The site on this target, a bacterial DUF3990 domain-containing protein, posed a problem of mixed chemistry. Its helices presented methionine, tryptophan and other hydrophobic side chains, interspersed with amides and charged groups. A binder had to cover the greasy surface without depriving those polar groups of hydrogen-bond partners. All structures and binding outcomes described here were predicted by computer, and none came from an assay.

Target sequence: MNDRIEVYGYHGTSQTKAASILKNGFLSSDNDYDWLGTGIYFFQDAPMRAKKWATEMHPDEPAVICSLIELDNCIDLFDIMWFPILKNVYNLFDEEYRSTNRPFPKQNPSRSKAHRLDCAFFNYASQFLSRQGQIVTSIRAVFVEGECIFPDSAIFDLAHVQIAVRNPAVIKESYLV

The starting design, a helical minibinder of 63 residues: MKRDLTFAELVLITVFIARYAKKNGGDKITEEDVDEFLEELREFGIDSSRIEAFLREYLKEQR

Co-folded model of the target and the binder:
Amino acid sequence: MNDRIEVYGYHGTSQTKAASILKNGFLSSDNDYDWLGTGIYFFQDAPMRAKKWATEMHPDEPAVICSLIELDNCIDLFDIMWFPILKNVYNLFDEEYRSTNRPFPKQNPSRSKAHRLDCAFFNYASQFLSRQGQIVTSIRAVFVEGECIFPDSAIFDLAHVQIAVRNPAVIKESYLV
Amino acid sequence: MKRDLTFAELVLITVFIARYAKKNGGDKITEEDVDEFLEELREFGIDSSRIEAFLREYLKEQR
């Protein structure tokens, strides 16, 4: 019995790009390069967060696409199994940089900026696993962002679940919201 | 005992073998490597019974 996990992801973009995506599907030109690595980025179950993003990035013509996403072969940080996995991958990642004498990626301390270390790490992880016959199609994680909703709260007002889709074949249905 | 492993379990095993074979300077892992890894999983609170079954069989086939 194969248990499939399907979720709704919300992709913030421009009206022009949304029209193209609805006509042609998601293409490699729709990839972003962010903390979960290269992929098409979605906010899970969060249309208003996607709209806020779309408005910030495309203030003249914001759009949000809702897509049904299958989480087959997902690096899924909702599952605690993934933390020891990723810790072990990091050891391989670190050794590869040291053995090839390449500059180690540095994390940008700003939460509003690209996360170069995390991005490099997840791209390495996906490529390494592919070489081992384990194809990663998506990565899901909680991103804590924004401000505390009141002083000393552990609740952050822009916290959300992100999915980076590395293989568009898992995006089954898409429609304009 | 030939139930399909989940994707996470398969990846965990893949990464373990790669890391420990590289540590050993070759492509083989030892009983001691498996014991150490399973203890790490246990300390993290993960049920490793399916992973242990796979790795013990892998060790037999490796010989």

The binder's first helix made most of the contacts, from Phe7 beside target Trp82 to Lys22 beside target Glu95. Its second helix and the following loop covered the area around target Pro84. Each mutant was made from, and compared with, the baseline, meaning the best design up to that point.

## Mutant 1: position 46

Tyrosine in place of the binder's Ile46 weakened predicted binding. From its loop, isoleucine had rested against target Met81 and Pro84, whereas tyrosine kept only Met81. Binder Leu41 also lost target Pro84, and binder Val11 lost target Ile85, suggesting that the larger ring disturbed how both helices sat. The swap was dropped.

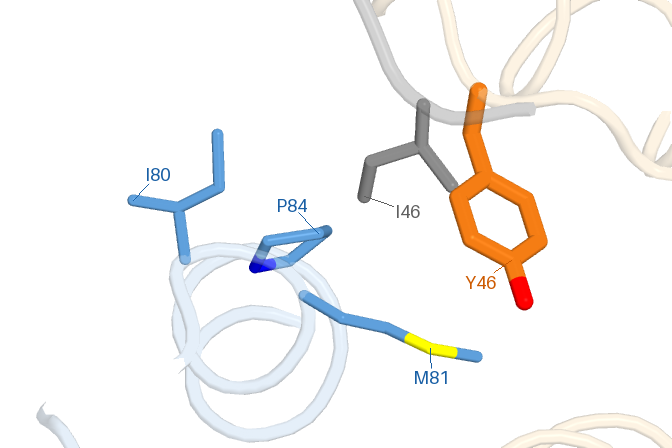
Tyrosine (orange) in place of binder Ile46 (gray), with target Ile80, Met81 and Pro84 in blue. Throughout, dashed lines are the polar contacts of just the one model drawn; the text follows the consensus of the predictions, so the two can differ.

## Mutant 2: positions 7, 8 and 9

With glutamine in place of Phe7, proline in place of Ala8 and valine in place of Glu9, the design was expected to be a much weaker binder. Phenylalanine had nestled among target Asn73, Cys74, Trp82 and Val136, while glutamine only grazed Asn73 and Ile135. Proline kept target Met81 but lost Trp82, and valine loosened position 9's contact with Met81. Losing the aromatic ring and putting proline in a helix were both plausible costs. The baseline stood.

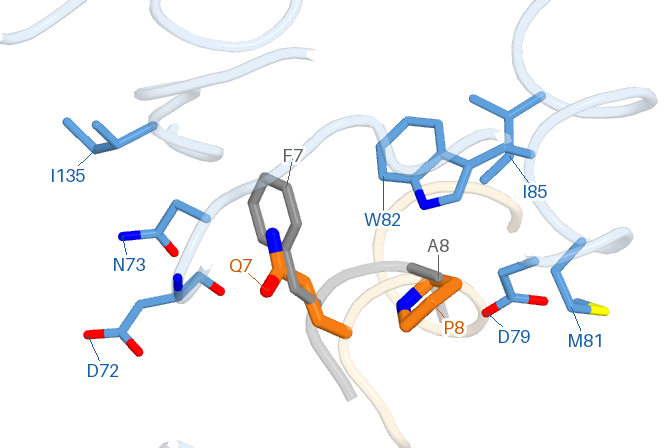
Glutamine and proline in place of binder Phe7 and Ala8, near target Asn73, Met81 and Trp82.

## Mutant 3: position 36

Lysine in place of Glu36, in the binder's second helix, left predicted binding about the same. Neither side chain made lasting contact with the target, which probably explained why even a charge reversal mattered so little. Glutamate stayed.

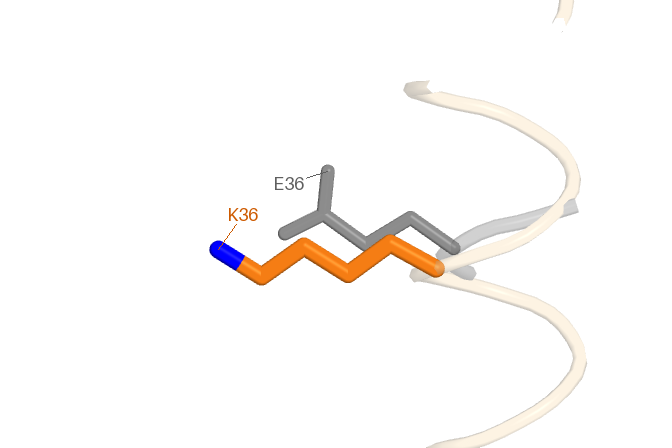
Lysine in place of binder Glu36, with no target residue close enough to show.

## Mutant 4: position 8

Isoleucine in place of the binder's Ala8 was expected to hurt. It kept alanine's contacts with target Met81 and Trp82 and added Ile85, while binder Thr6 reached target Asn2. However, binder Leu41 and Ile46 both came away from target Pro84. The branched side chain may have gained local packing at the expense of the fit elsewhere, and it was not kept.

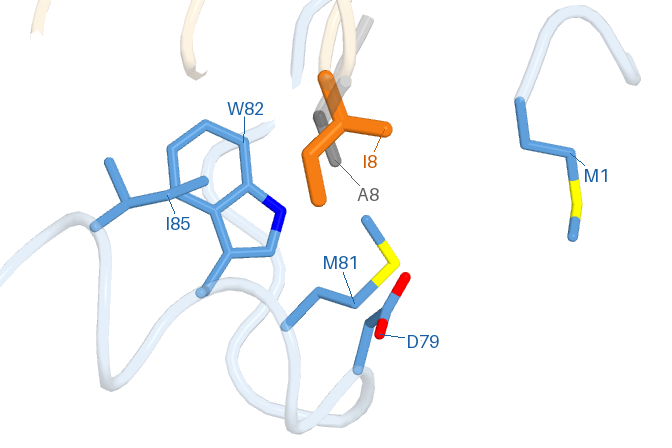
Isoleucine in place of binder Ala8, beside target Met81, Trp82 and Ile85.

## Mutant 5: positions 7, 10 and 19

Leucine in place of Phe7, glutamine in place of Leu10 and valine in place of Arg19 made predicted binding far weaker. The mutant could not be placed reliably on the target, so its contacts were unknown. The swaps removed both the ring beside target Trp82 and the arginine that had hydrogen-bonded to target Asn88; the old leucine had only brushed target Gln134. No single swap could be blamed, and none was retained.

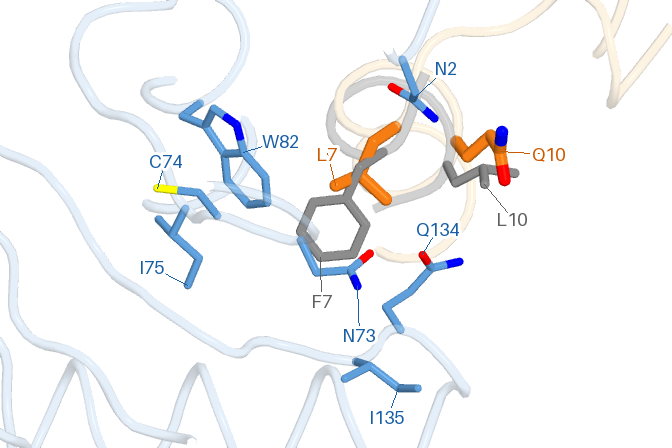
Leucine and glutamine in place of binder Phe7 and Leu10, near target Asn73, Trp82 and Gln134.

## Mutant 6: positions 7, 22 and 40

This mutant carried histidine in place of Phe7, glutamate in place of Lys22 and arginine in place of Glu40, and was expected to be a far weaker binder. No trustworthy bound arrangement emerged. Histidine may have been too polar for the patch around target Trp82 and Val136, and the new glutamate may have repelled target Glu95. Binder Glu40 had made only glancing contact with target Asn88. The baseline was unchanged.

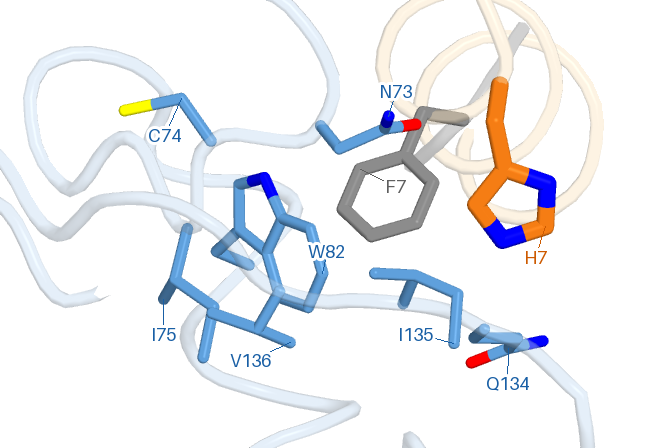
Histidine in place of binder Phe7, among target Asn73, Cys74, Trp82 and Val136.

## Mutant 7: positions 12, 22 and 40

Together, valine in place of Leu12, histidine in place of Lys22 and leucine in place of Glu40 were expected to hurt badly. The local contacts did not explain it: valine still met target Ile85, histidine hydrogen-bonded to target Glu95, and position 40 still skimmed target Asn88. Elsewhere, binder Val11, Leu41 and Phe44 lost target Gln134, Pro84 and Ile80, respectively, hinting at a wider shift. The swaps were discarded.

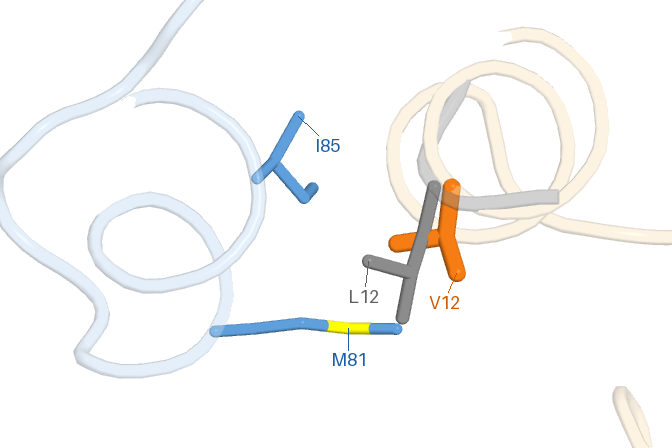
Valine in place of binder Leu12, next to target Met81 and Ile85.

## Mutant 8: position 22

Asparagine in place of the binder's Lys22 made no appreciable difference to predicted binding. The shorter side chain no longer reached target Glu95, and packing was also lost between binder Arg19 and target Asn88, and between binder Phe44 and target Ile80. The contact with Glu95 therefore seemed to contribute little. Lysine remained.

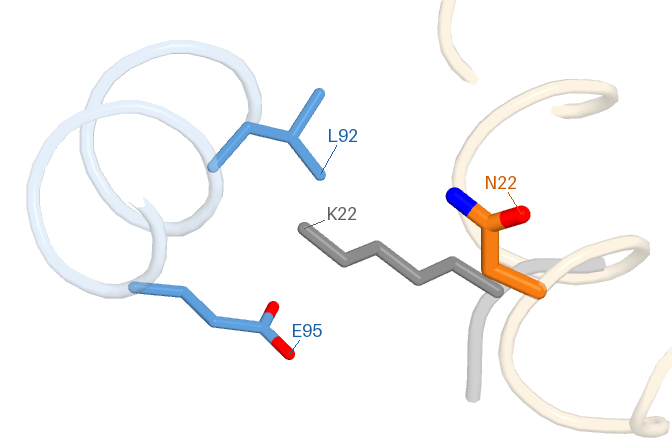
Asparagine in place of binder Lys22, near target Leu92 and Glu95.

## Mutant 9: position 40

With serine in place of the binder's Glu40, predicted binding was essentially unchanged. Glutamate had scarcely reached target Asn88, and serine had no persistent partner, so there was apparently little to lose in this baseline. The swap was not adopted.

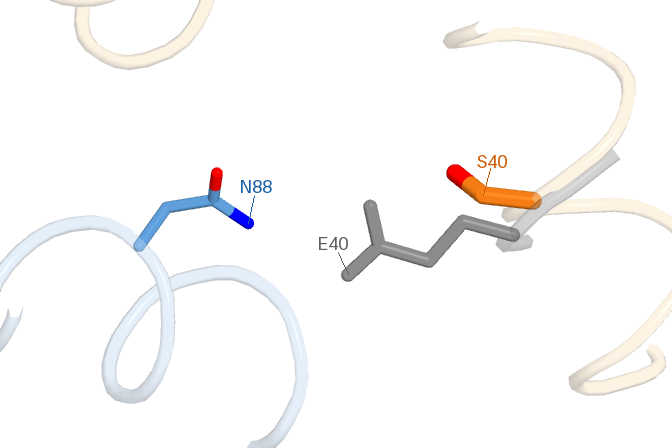
Serine in place of binder Glu40, near target Asn88.

## Mutant 10: positions 9, 14 and 37

Valine in place of Glu9, glutamine in place of Thr14 and threonine in place of Phe37 gave weaker predicted binding. Binder Thr14 had lain against target Gln132 and Gln134, hydrogen-bonding to the latter. Glutamine still touched Gln134 but bonded to the backbone of Gln132 instead. Position 9 retained only faint contact with target Met81, and position 37 lost its slight contact with target Asn88. Any of these changes could have contributed, and all were dropped.

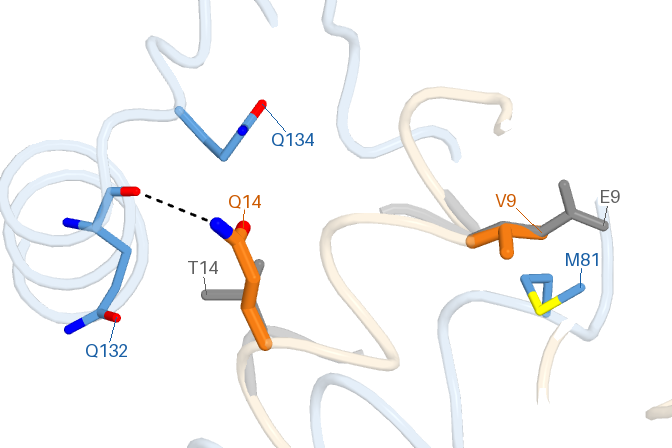
Glutamine and valine in place of binder Thr14 and Glu9, with target Met81, Gln132 and Gln134.

## Mutant 11: positions 7, 8 and 15

The binder's first helix received threonine in place of Phe7, phenylalanine in place of Ala8 and tyrosine in place of Val15, and predicted binding was much weaker. The complex was too uncertain for contacts to be read. Threonine probably could not fill the space beside target Trp82, while the new rings may have crowded target Met81 and Val89. The starting design remained the baseline.

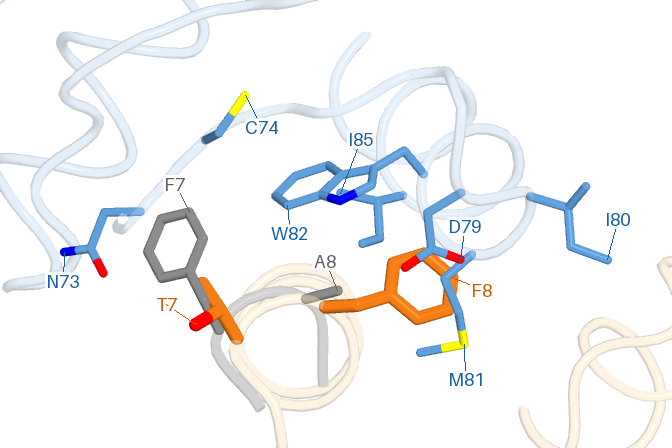
Threonine and phenylalanine in place of binder Phe7 and Ala8, overlaid on the baseline's pose near target Asn73, Met81 and Trp82.

## Mutant 12: position 12

Alanine in place of the binder's Leu12 was expected to help. Its methyl group was enough to preserve contact with target Ile85. Binder Glu40 gained a hydrogen bond to target Asn88 and binder Ile51 reached target Met81, although binder Val11 and Phe44 lost target Ile85 and Ile80, respectively. A small, helix-favoring residue may have let the other helices settle against the target. This mutant became the baseline.

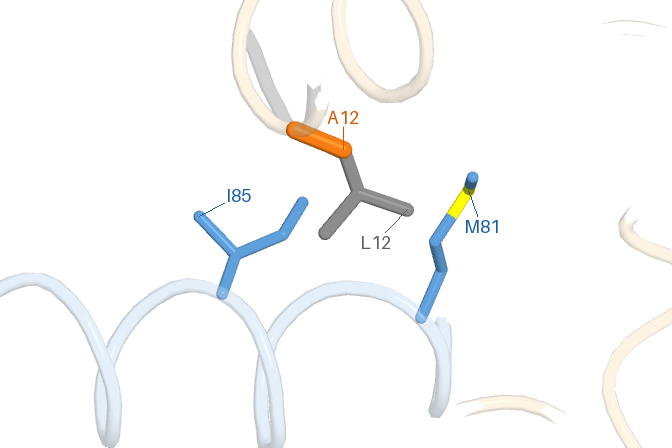
Alanine in place of binder Leu12, next to target Met81 and Ile85.

## Mutant 13: positions 15, 19 and 44

With alanine in place of both Val15 and Arg19, and leucine in place of Phe44, the design was expected to be a stronger binder. Position 15 went from packing against target Asn88 and Val89 to lightly touching them and their neighbors. Position 19 kept target Asn88 and Leu92 but gave up Asn91 and its hydrogen bond to Asn88. Leucine held target Pro84 and traded Phe83 for Ile80.

Binder Phe7, Thr14 and Ala18 gained target Gln134, Phe128 and Leu92, respectively, while some contacts lapsed, including the bond from binder Glu40 to target Asn88. Trimming bulk may have seated the first helix better, though no swap was tested alone. All three were carried forward.

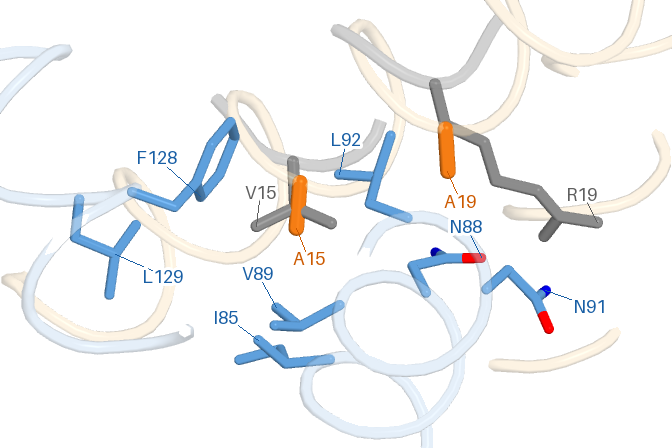
Alanines in place of binder Val15 and Arg19, facing target Asn88, Val89, Leu92 and Phe128.

## Mutant 14: position 49

Arginine in place of Ser49, in the binder's third helix, was expected neither to help nor to hurt. Neither residue engaged the target consistently, so the added charge presumably had no partner there. Serine was retained.

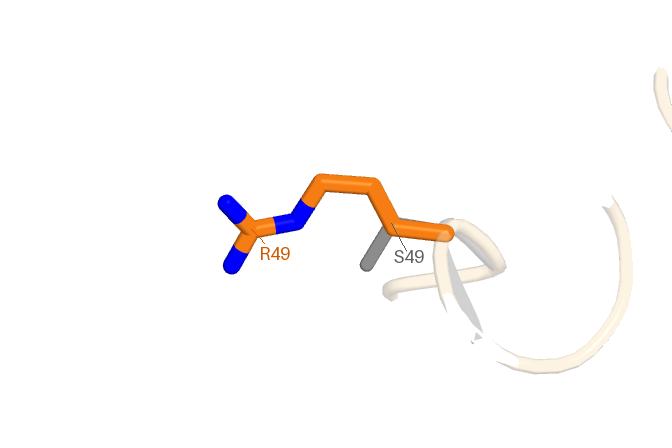
Arginine in place of binder Ser49, with no target residue near enough to draw.

## Mutant 15: position 8

Arginine in place of the binder's Ala8 left predicted binding much as it was. In this baseline alanine lay against target Trp82; arginine added Met81 and a salt bridge to Asp79. Meanwhile binder Phe7, Glu9 and Ile46 lost target Cys74, Met81 and Ile80, respectively, perhaps cancelling the gain. A flexible chain may have fitted more easily than the branched isoleucine tried earlier, although the baselines differed. Alanine stayed.

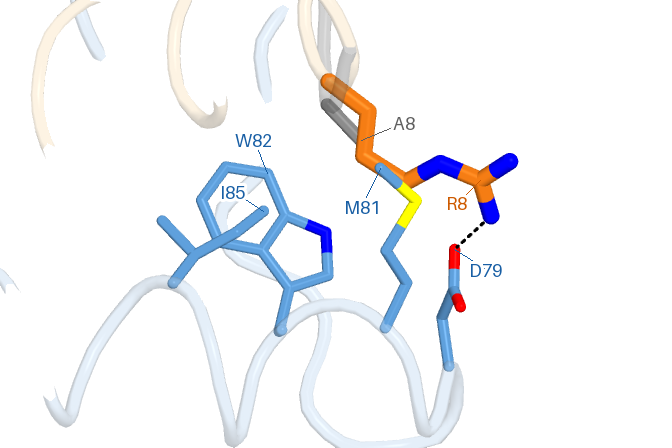
Arginine in place of binder Ala8, beside target Asp79, Met81 and Trp82.

## Mutant 16: positions 2, 10 and 18

Phenylalanine in place of Lys2, glutamine in place of Leu10 and histidine in place of Ala18 strengthened predicted binding. Histidine preserved alanine's contacts with target Leu92 and Phe128 and added packing and a hydrogen bond to Gln132. Position 10 progressed from brushing target Gln134 to making a backbone hydrogen bond with it, and position 2, previously unengaged, now grazed the same residue. Pairing with these amides plausibly helped, but the credit could not be divided. This mutant became the baseline.

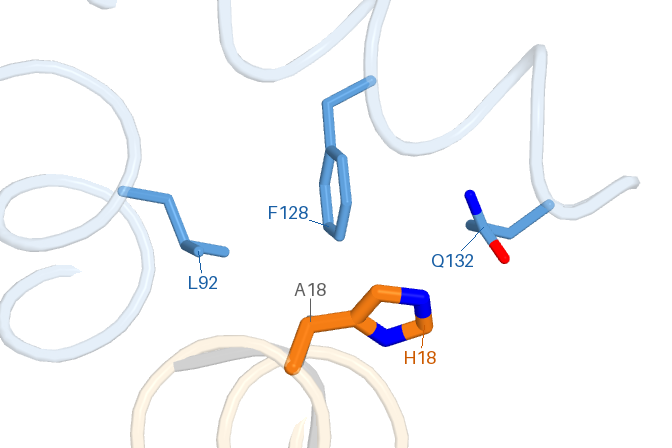
Histidine in place of binder Ala18, with target Leu92, Phe128 and Gln132.

## Mutant 17: positions 12, 15 and 40

Aspartate in place of Ala12, arginine in place of Ala15 and tyrosine in place of Glu40 were expected to hurt severely. The mutant had no dependable position on the target. The alanines had faced target Ile85 and, for position 15, Val89 and Leu92, where burying a charge would probably be costly. Tyrosine also removed the glutamate that by now lay against target Pro84 and formed a salt bridge with Lys87. The swaps were rejected.

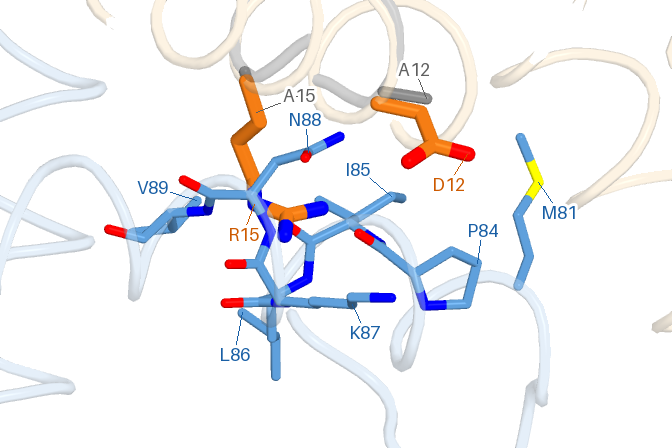
Arginine and aspartate in place of binder Ala15 and Ala12, overlaid on the baseline's pose near target Ile85, Asn88 and Val89.

## The resulting design

Mutant 16, which also carried the swaps of mutants 12 and 13, was the best overall. It had a confidently modelled interface and was expected to be a far stronger binder than the starting design.

Final sequence: MFRDLTFAEQVAITAFIHAYAKKNGGDKITEEDVDEFLEELRELGIDSSRIEAFLREYLKEQR

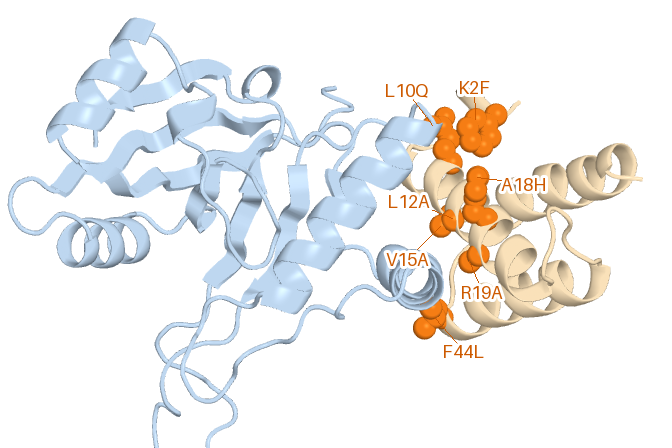
The final complex, with the target pale blue, the binder pale orange and side chains that differ from the start as orange spheres.

## What the predictions favored

The predictions favored a first helix with phenylalanine at binder position 7, against target Trp82 and Val136, and valine at 11, against target Trp82, Ile85 and Leu129. Every mutant lacking Phe7 fared far worse, though each carried other swaps too. Small nonpolar residues were favored at binder positions 12, 15 and 19, along the target helix from Ile85 to Leu92, with only Ala12 tested alone.

Around target Gln132 and Gln134, the favored design supplied hydrogen bonds from binder Gln10, Thr14 and His18. Aliphatic residues at binder positions 41, 44, 46 and 51 covered target Met81 and Pro84, and binder Glu40 paired with target Lys87. Single swaps at binder positions 22, 36 and 49 made little difference.

The predictions disfavored tyrosine at binder position 46 and isoleucine at 8 and, less certainly, charge or bulk at 12 and 15. On this surface they rewarded small side chains facing the target helix and polar partners at the edge, while an extra contact at one position offered no benefit when packing was lost across the rest of the binder.